Shaping a nanobody interface with CheW

The starting design is a 113-residue nanobody that sits against several strands, a short helical stretch and a loop of its target, the chemotaxis protein CheW from Sphingomonas. All structures and binding outcomes here are computed predictions, not measurements.

Target sequence: MERLYLIARVADETIALPAGEIQSVVEVHDIAAIPRAPDHVAGLFALRSRVLTVIDSQRALGLGTHPHGAGPAVIVEVDGHSYALLVDQVEDVIEAAAPEPCPAVLGPSWRRAARGSIVREEGAVLLLDPGRIVAGPDPVAPR

Starting nanobody: QVQLQESGGGLVQAGGSLRLSCAASGNTSLVIEVGWYRQAPGKEREFVAAININGNIDYADSVKGRFTISRDNAKNTVYLQMNSLKPEDTAVYYCASNPPSYWGQGTQVTVSS

The two are predicted to dock like this:
């Protein structure tokens, strides 16, 4: 049975997100800074009558920093709160088989965020967990 | 590829009702969200309402309580029930998907006082 995936780019990487966990795709802009927010949190964005926490997906995945602080974002809900995951580009929505297990060799940032691998004609793509992207990297210091 | 076709527009008196339909064809299983937008003369296109594949619904503040969006999956059709219509609701109404991004041609709604 095929499932739906959103294909997006973050830095120079192609990723997949589970379409069933996405609320919408929007263009974010005019992001308001949050003092002392975690490094992967870009700020706040007002969408209609809501305020969304904007996540810099490049920083969350250890790939760099999202340029311009604006652009396409994928809206997800985690623990009752809405987040906008900034991506560099939303490419496509596809149908594909259920995910296969992650590759045995993955960098630490990918291993933390990856849920599996999606096989398609163009090649395999990592399926990422939106909640793990929202959570960001592990804290700098142990508690 | 997805094609969207609006219907149901027309002339109605203030306080009246209309139901718009957006029929989708093509690869409709790939659509995550379908929404309604409107554009009045001399104004920018604005969001009205949307429904996604999970059944989540969103409305613009200006239409909350008067408009209802719904979907019939068997017919691949999204509806906008518009009640208590006001002259300021006069616009061309567009159906749109995103993602992927496709737009219908629009249907005119005119509300007379």
């Amino acid at each position: 049975m095929e499932r739906l995936y959103l294909i997006a780019r973050v830095a120079d990487e192609t990723i997949a997100l589970p379409a069933g966990e996405i609320q919408s795709v929007v263009e974010v802009h005019d992001i308001a800074a949050i003092p002392r927010a975690p490094d992967h949190v870009a700020g706040l964005f007002a969408l209609r009558s809501r305020v969304l926490t904007v996540i810099d997906s490049q920083r969350a995945l250890g790939l760099g920093t999202h340029p311009h602080g604006a652009g396409p974002a994928v809206i997800v809900e985690v623990d009752g709160h809405s987040y906008a995951l900034l991506v560099d580009q939303v490419e496509d929505v596809i149908e594909a088989a259920a995910p296969e297990p992650c590759p045995a060799v993955l960098g630490p940032s990918w291993r933390r965020a990856a849920r599996g691998s999606i096989v398609r004609e163009e090649g395999a793509v990592l399926l990422l967990d939106p909640g793990r992207i929202v959570a960001g990297p592990d804290p700098v210091a142990p508690r | 590829q997805v094609q969207l076709q609006e219907s149901g527009g027309g002339l109605v008196q203030a306080g009246g009702s209309l139901r718009l339909s957006c029929a989708a064809s093509g690869n409709t299983s790939l659509v995550i969200e379908v929404g309604w937008y409107r554009q009045a003369p001399g104004k920018e296109r604005e969001f009205v309402a949307a429904i996604n594949i999970n059944g989540n619904i969103d409305y613009a503040d200006s239409v909350k309580g008067r408009f209802t969006i719904s979907r019939d999956n068997a017919k691949n059709t999204v509806y906008l029930q518009m009640n208590s219509l006001k002259p300021e609701d006069t616009a061309v109404y567009y159906c749109a998907s995103n993602p992927p991004s496709y737009w219908g041609q629009g249907t005119q709604v005119t509300v007379s006082s």

Numbering runs sequentially along each chain, without an antibody scheme. Target residues are labelled CheW, and all others belong to the nanobody. In the first binding loop, CDR1, Leu30 lies along CheW Val93, Ile94 and Glu95, while Ile32 meets CheW Ala19 and Val93. In CDR2, Asn52 and Asn54 hydrogen-bond to the backbone of CheW Gln23 and Gly20 respectively, and Ile53 rests on CheW Ala19. Asp58 forms a salt bridge with CheW Arg48, which also touches framework Phe47. In CDR3, Pro99 sits against CheW Val25 and Val93. Each round alters the best design so far, called the incumbent.

When asparagine 52 to serine and isoleucine 53 to phenylalanine are introduced, predicted binding is greatly weakened. The variant has no reliable placement on CheW. Serine may be too short to reach the backbone of CheW Gln23, or phenylalanine may crowd CheW Ala19.

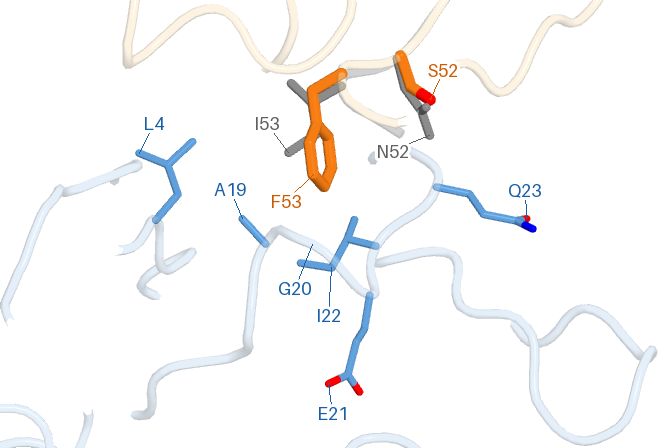
Positions 52 and 53 change to serine and phenylalanine near CheW Ala19 and Gln23, overlaid on the earlier pose, with old side chains gray, new ones orange and target residues blue. Throughout, dashed lines are the polar contacts of just the one model drawn; the text follows the consensus of the predictions, so the two can differ.

Asparagine 52 to leucine, asparagine 54 to serine and asparagine 98 to methionine together give a much worse prediction. Asn98 only grazes CheW Val25, whereas the other two asparagines bond to the target backbone. That makes them likelier causes, although no dependable complex emerges to confirm it.

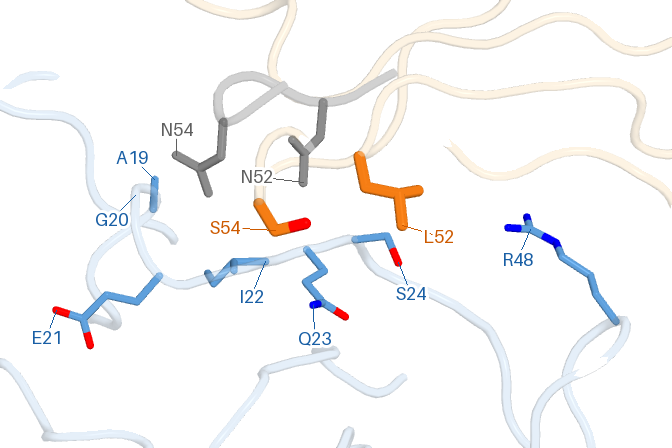
Leu52 and Ser54 replace asparagines near CheW Gly20 and Gln23, superimposed on the earlier pose.

The nanobody carrying only asparagine 52 to aspartate is predicted to fall far short of the incumbent. Its placement is uncertain, but the chemistry is suggestive. Aspartate keeps the shape of asparagine while adding charge and losing the hydrogen-bond donor, which the backbone of CheW Gln23 may require.

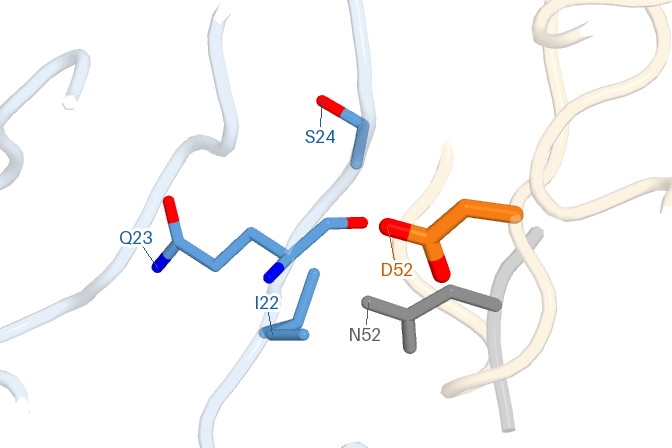
Aspartate replaces Asn52 beside CheW Ile22, Gln23 and Ser24.

Valine 34 to leucine with proline 99 to valine brings a loss in predicted affinity. Val34 has no lasting contact with the target, while Pro99 rests on two CheW valines. With no settled pose, disturbed packing within the nanobody and a loosened CDR3 are both possible.

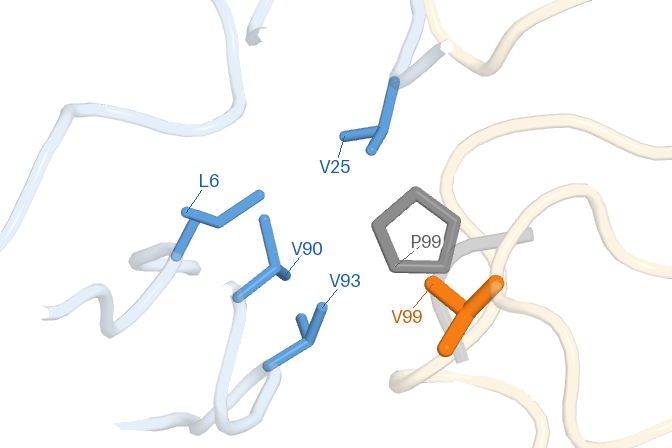
Valine replaces Pro99 near CheW Val25 and Val93, laid onto the earlier pose.

Aspartate 58 to methionine is predicted to reduce affinity. Neutral methionine cannot keep the salt bridge to CheW Arg48, a plausible reason why the variant lacks a well-defined binding position.

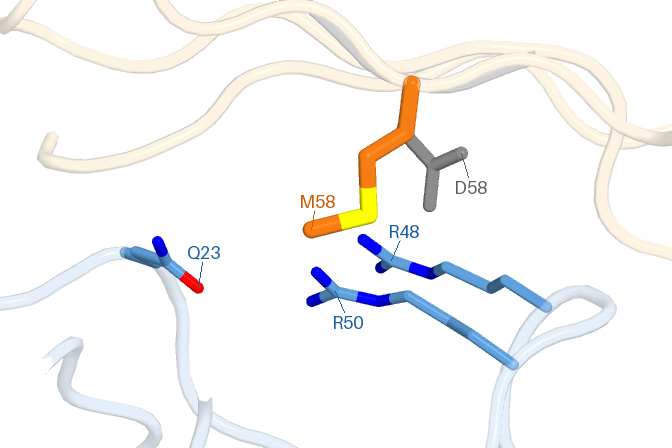
Methionine replaces Asp58 near CheW Arg48 and Arg50.

When glutamate 33 to leucine and isoleucine 53 to leucine are introduced, modelled binding weakens sharply. Glu33 only brushes CheW Gln23 and Ser24, but leucine may suit those polar neighbors poorly. Different branching at position 53 could also spoil the fit on CheW Ala19. The structure is too uncertain to decide.

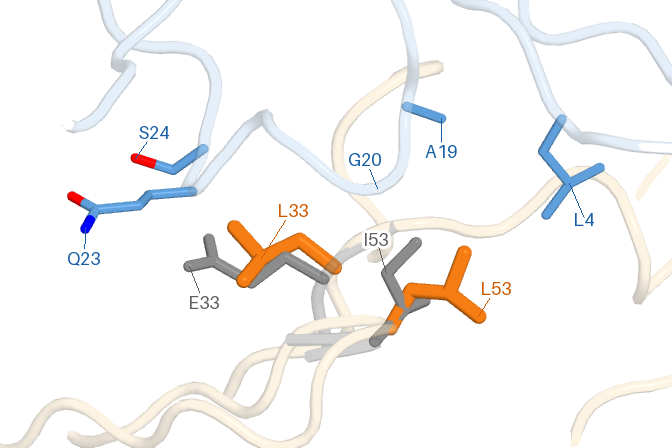
Leucines replace Glu33 and Ile53 near CheW Ala19, Gln23 and Ser24.

For isoleucine 32 to threonine with asparagine 54 to proline, the computed verdict is much worse. No convincing pose forms. Threonine brings a hydroxyl to a hydrophobic contact, while proline restricts CDR2 and cannot donate a hydrogen bond to CheW Gly20. Either could be responsible.

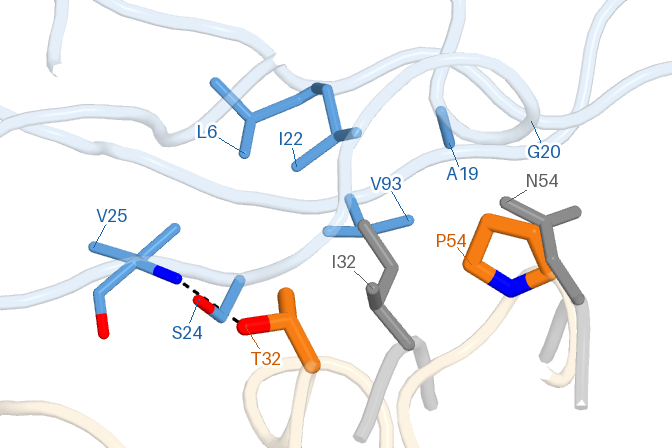
Thr32 and Pro54 replace isoleucine and asparagine near CheW Ala19, Gly20 and Val93.

The variant carrying serine 29 to tyrosine, isoleucine 32 to phenylalanine and aspartate 58 to proline far outperforms the incumbent in predicted binding. Phe32 spreads across CheW Leu6, Ile22, Ser24, Val25 and Val93, a largely hydrophobic patch suited to a broad ring. Tyr29 makes no steady contact, where serine made little, and Pro58 gives up the salt bridge.

Nearby, the hydrogen bond from Asn54 moves to the backbone of CheW Ala19, Asn56 bonds to that of CheW Gln23, and Pro99 reaches CheW Val90. Leu30 leaves CheW Glu95, and Ile53 leaves CheW Ala19. The ring offers an attractive explanation, but its contribution is not isolated. All three substitutions carry forward.

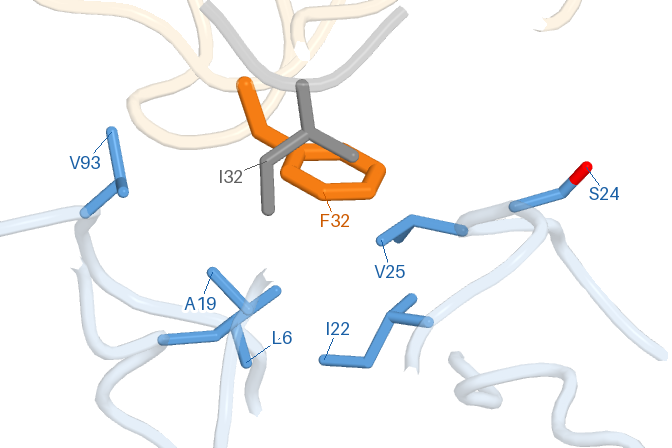
Phenylalanine replaces Ile32 among CheW Leu6, Ile22, Val25 and Val93.

Leucine 30 to isoleucine produces a large loss in computed affinity. Leu30 fits against CheW Leu4, Val93 and Ile94, whereas the variant cannot be placed reliably. Both side chains are hydrophobic and equal in size, so branching next to the backbone probably disturbs the fit or the loop's shape.

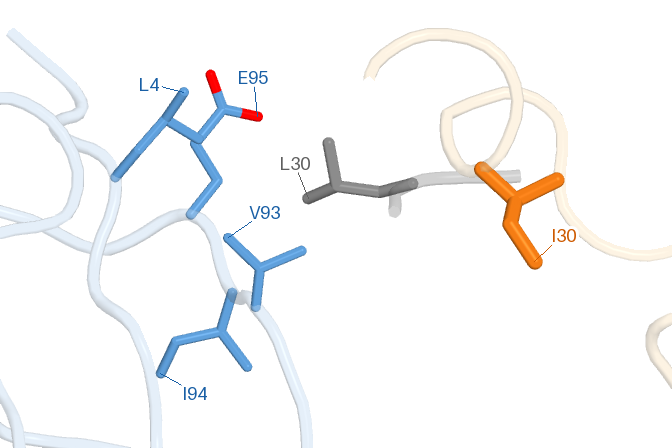
Isoleucine replaces Leu30 near CheW Leu4, Val93 and Ile94, overlaid on the earlier pose.

Proline 58 to aspartate, a reversion, is predicted to enhance affinity. A glancing contact with CheW Arg48 becomes a salt bridge again, and Ile53 settles against CheW Leu4. Together with the methionine result, this suggests a preference for negative charge here, and it shows that a successful combination can conceal a costly substitution. Asp58 joins Tyr29 and Phe32 in the incumbent.

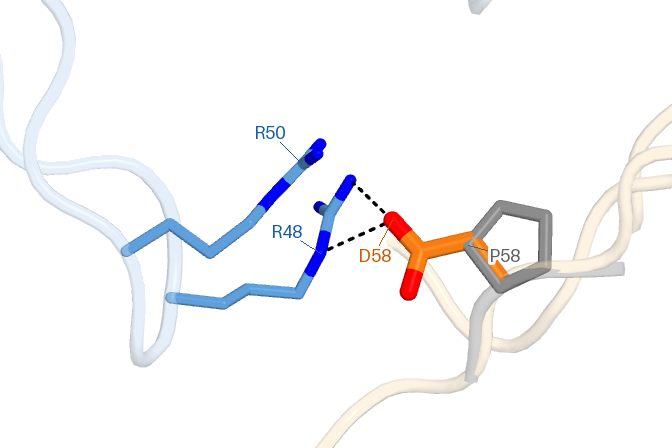
Aspartate replaces Pro58 near CheW Arg48 and Arg50.

When phenylalanine 32 to glycine and glutamate 33 to leucine are introduced, predicted binding drops steeply. Glycine removes the whole ring from the hydrophobic patch, which could explain the absence of a clear pose. Leu33, however, has now appeared in two poor variants and may share the blame.

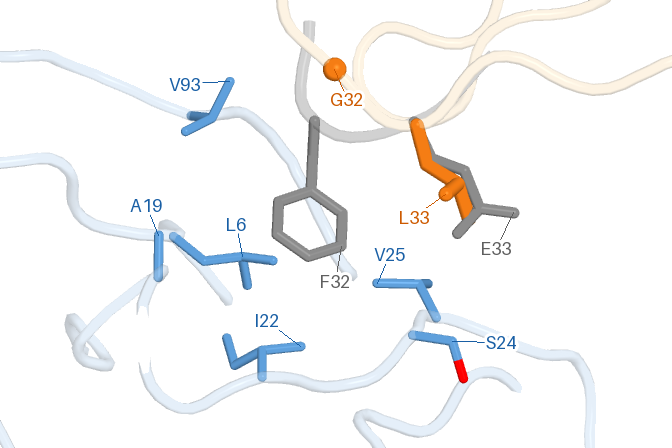
Gly32 and Leu33 replace phenylalanine and glutamate near CheW Leu6, Ser24 and Val25, set on the earlier pose.

Asparagine 54 to lysine is, in brief, predicted to be far worse. Asn54 touches CheW Gly20 and bonds to the backbone of CheW Ala19 and Ile22. A long, charged lysine may forfeit those bonds without useful packing in return, though its placement is unresolved.

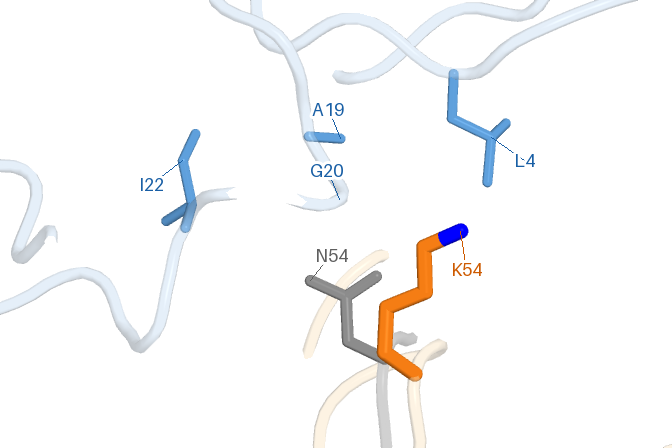
Lysine replaces Asn54 near CheW Ala19, Gly20 and Ile22, superimposed on the earlier pose.

The nanobody carrying phenylalanine 32 to proline, asparagine 56 to aspartate and proline 99 to alanine is expected to bind much less well than the incumbent. It loses the aromatic ring and trims the residue lying against CheW Leu6, Val90, Glu91 and Asp92. It also adds charge at position 56, by now only a marginal contact. No trustworthy structure separates these effects.

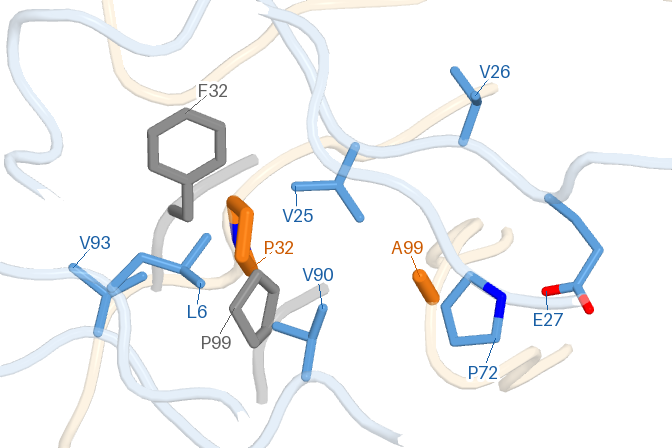
Pro32 and Ala99 replace phenylalanine and proline near CheW Leu6, Val25, Val90 and Val93.

Tyrosine 59 to leucine with proline 100 to tyrosine gives a large loss in predicted affinity. Tyr59 merely skims CheW Arg48, as Pro100 does CheW Glu91 and Asp92, and the variant's pose is uncertain. The contacts do not explain this result.

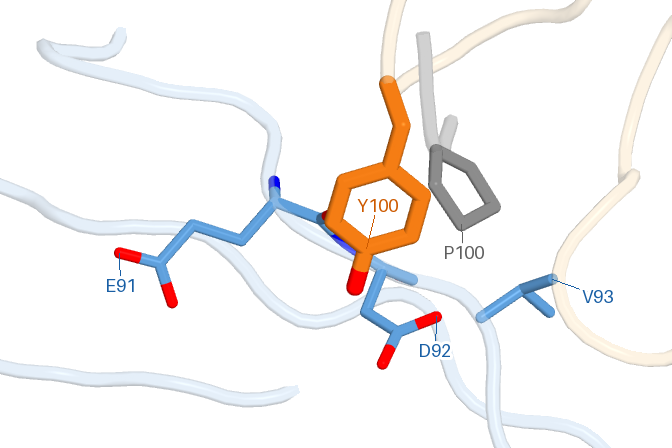
Tyrosine replaces Pro100 near CheW Glu91, Asp92 and Val93, laid onto the earlier pose.

Leucine 30 to alanine, phenylalanine 32 to tyrosine and aspartate 58 to leucine are together predicted to reduce affinity severely. They shorten a hydrophobic contact, bring a hydroxyl to a mostly nonpolar patch and remove the charge facing CheW Arg48. Any of these might account for the ill-defined complex.

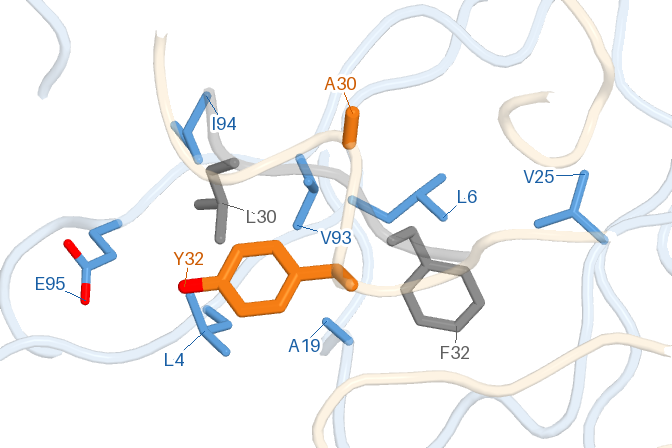
Ala30 and Tyr32 replace leucine and phenylalanine near CheW Leu4, Leu6 and Val93, overlaid on the earlier pose.

When asparagine 54 to tyrosine and asparagine 56 to alanine are introduced, predicted binding improves. Tyr54 trades backbone hydrogen bonds for packing against CheW Ala19 and Gly20, small residues that can accommodate a flat ring. Ala56 stays peripheral, and Glu33 gains a hydrogen bond to the backbone of CheW Val25. The bonds from Asn54 thus appear replaceable, so their loss alone may not explain the lysine result. Both substitutions are kept, and neither can take sole credit.

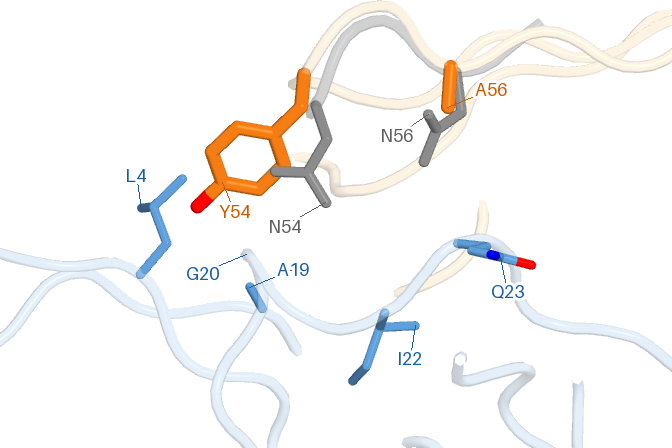
Tyr54 and Ala56 replace asparagines near CheW Ala19, Gly20 and Gln23.

For proline 99 to valine alone, the prediction is far worse. Valine keeps contact with CheW Val90 and Asp92 but exchanges CheW Leu6 for Val25. Phe32 also loses CheW Leu6, and Glu33 loses its backbone bond. New contacts, from Tyr54 to CheW Leu4 and from Asn98 to the backbone of CheW Val25, apparently do not compensate. Proline may hold CDR3 in a shape that also supports CDR1, consistent with the earlier round containing Val99.

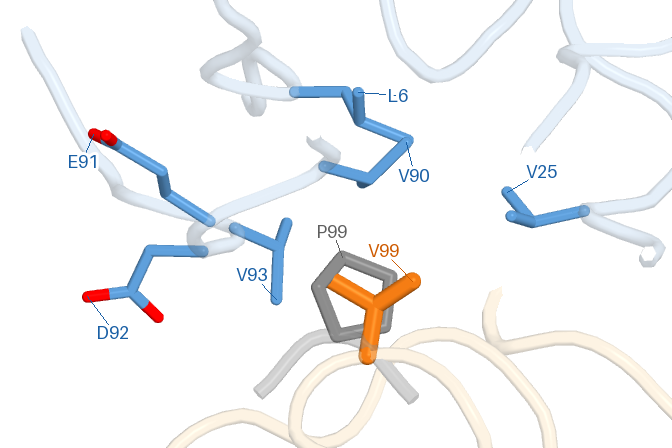
Valine replaces Pro99 among CheW Leu6, Val25, Val90 and Asp92.

The best design overall therefore differs from the start by Tyr29, Phe32, Tyr54 and Ala56. It is predicted to bind far better, and its interface is modelled with confidence.

Final nanobody: QVQLQESGGGLVQAGGSLRLSCAASGNTYLVFEVGWYRQAPGKEREFVAAINIYGAIDYADSVKGRFTISRDNAKNTVYLQMNSLKPEDTAVYYCASNPPSYWGQGTQVTVSS

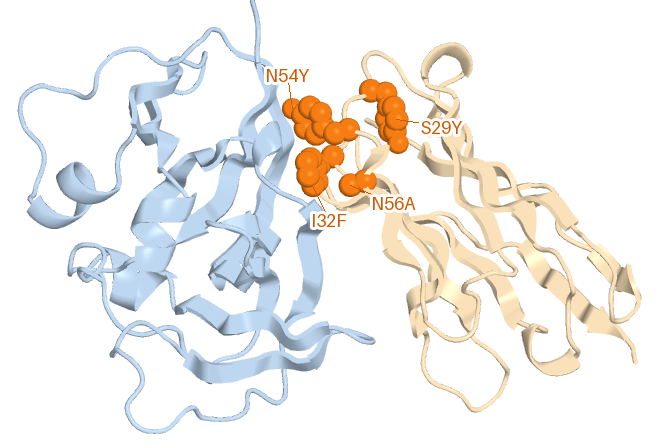
The final complex has CheW in pale blue and the nanobody in pale orange, with side chains changed from the start as orange spheres.

Against CheW, the predictions favor a closely fitted hydrophobic center. Phenylalanine at position 32 covers the patch around CheW Leu6, Val25 and Val93, flanked by leucine at 30 and proline at 99. Around that center, Ile53 meets CheW Leu4, and tyrosine at 54, tested alongside alanine at 56, covers CheW Ala19 and Gly20. Tyr29 has no demonstrated role.

The favored polar contacts are asparagine at 52 for the backbone of CheW Gln23, glutamate at 33 for CheW Ser24 and the backbone of CheW Val25, and aspartate at 58 for CheW Arg48, with Phe47 alongside. The predictions argue against lysine at 54, a neutral residue at 58 and, less directly, loss of the ring at 32. They also disfavor three seemingly mild replacements: isoleucine at 30, aspartate at 52 and valine at 99. On this surface, a side chain of similar size is no guarantee of a similar fit.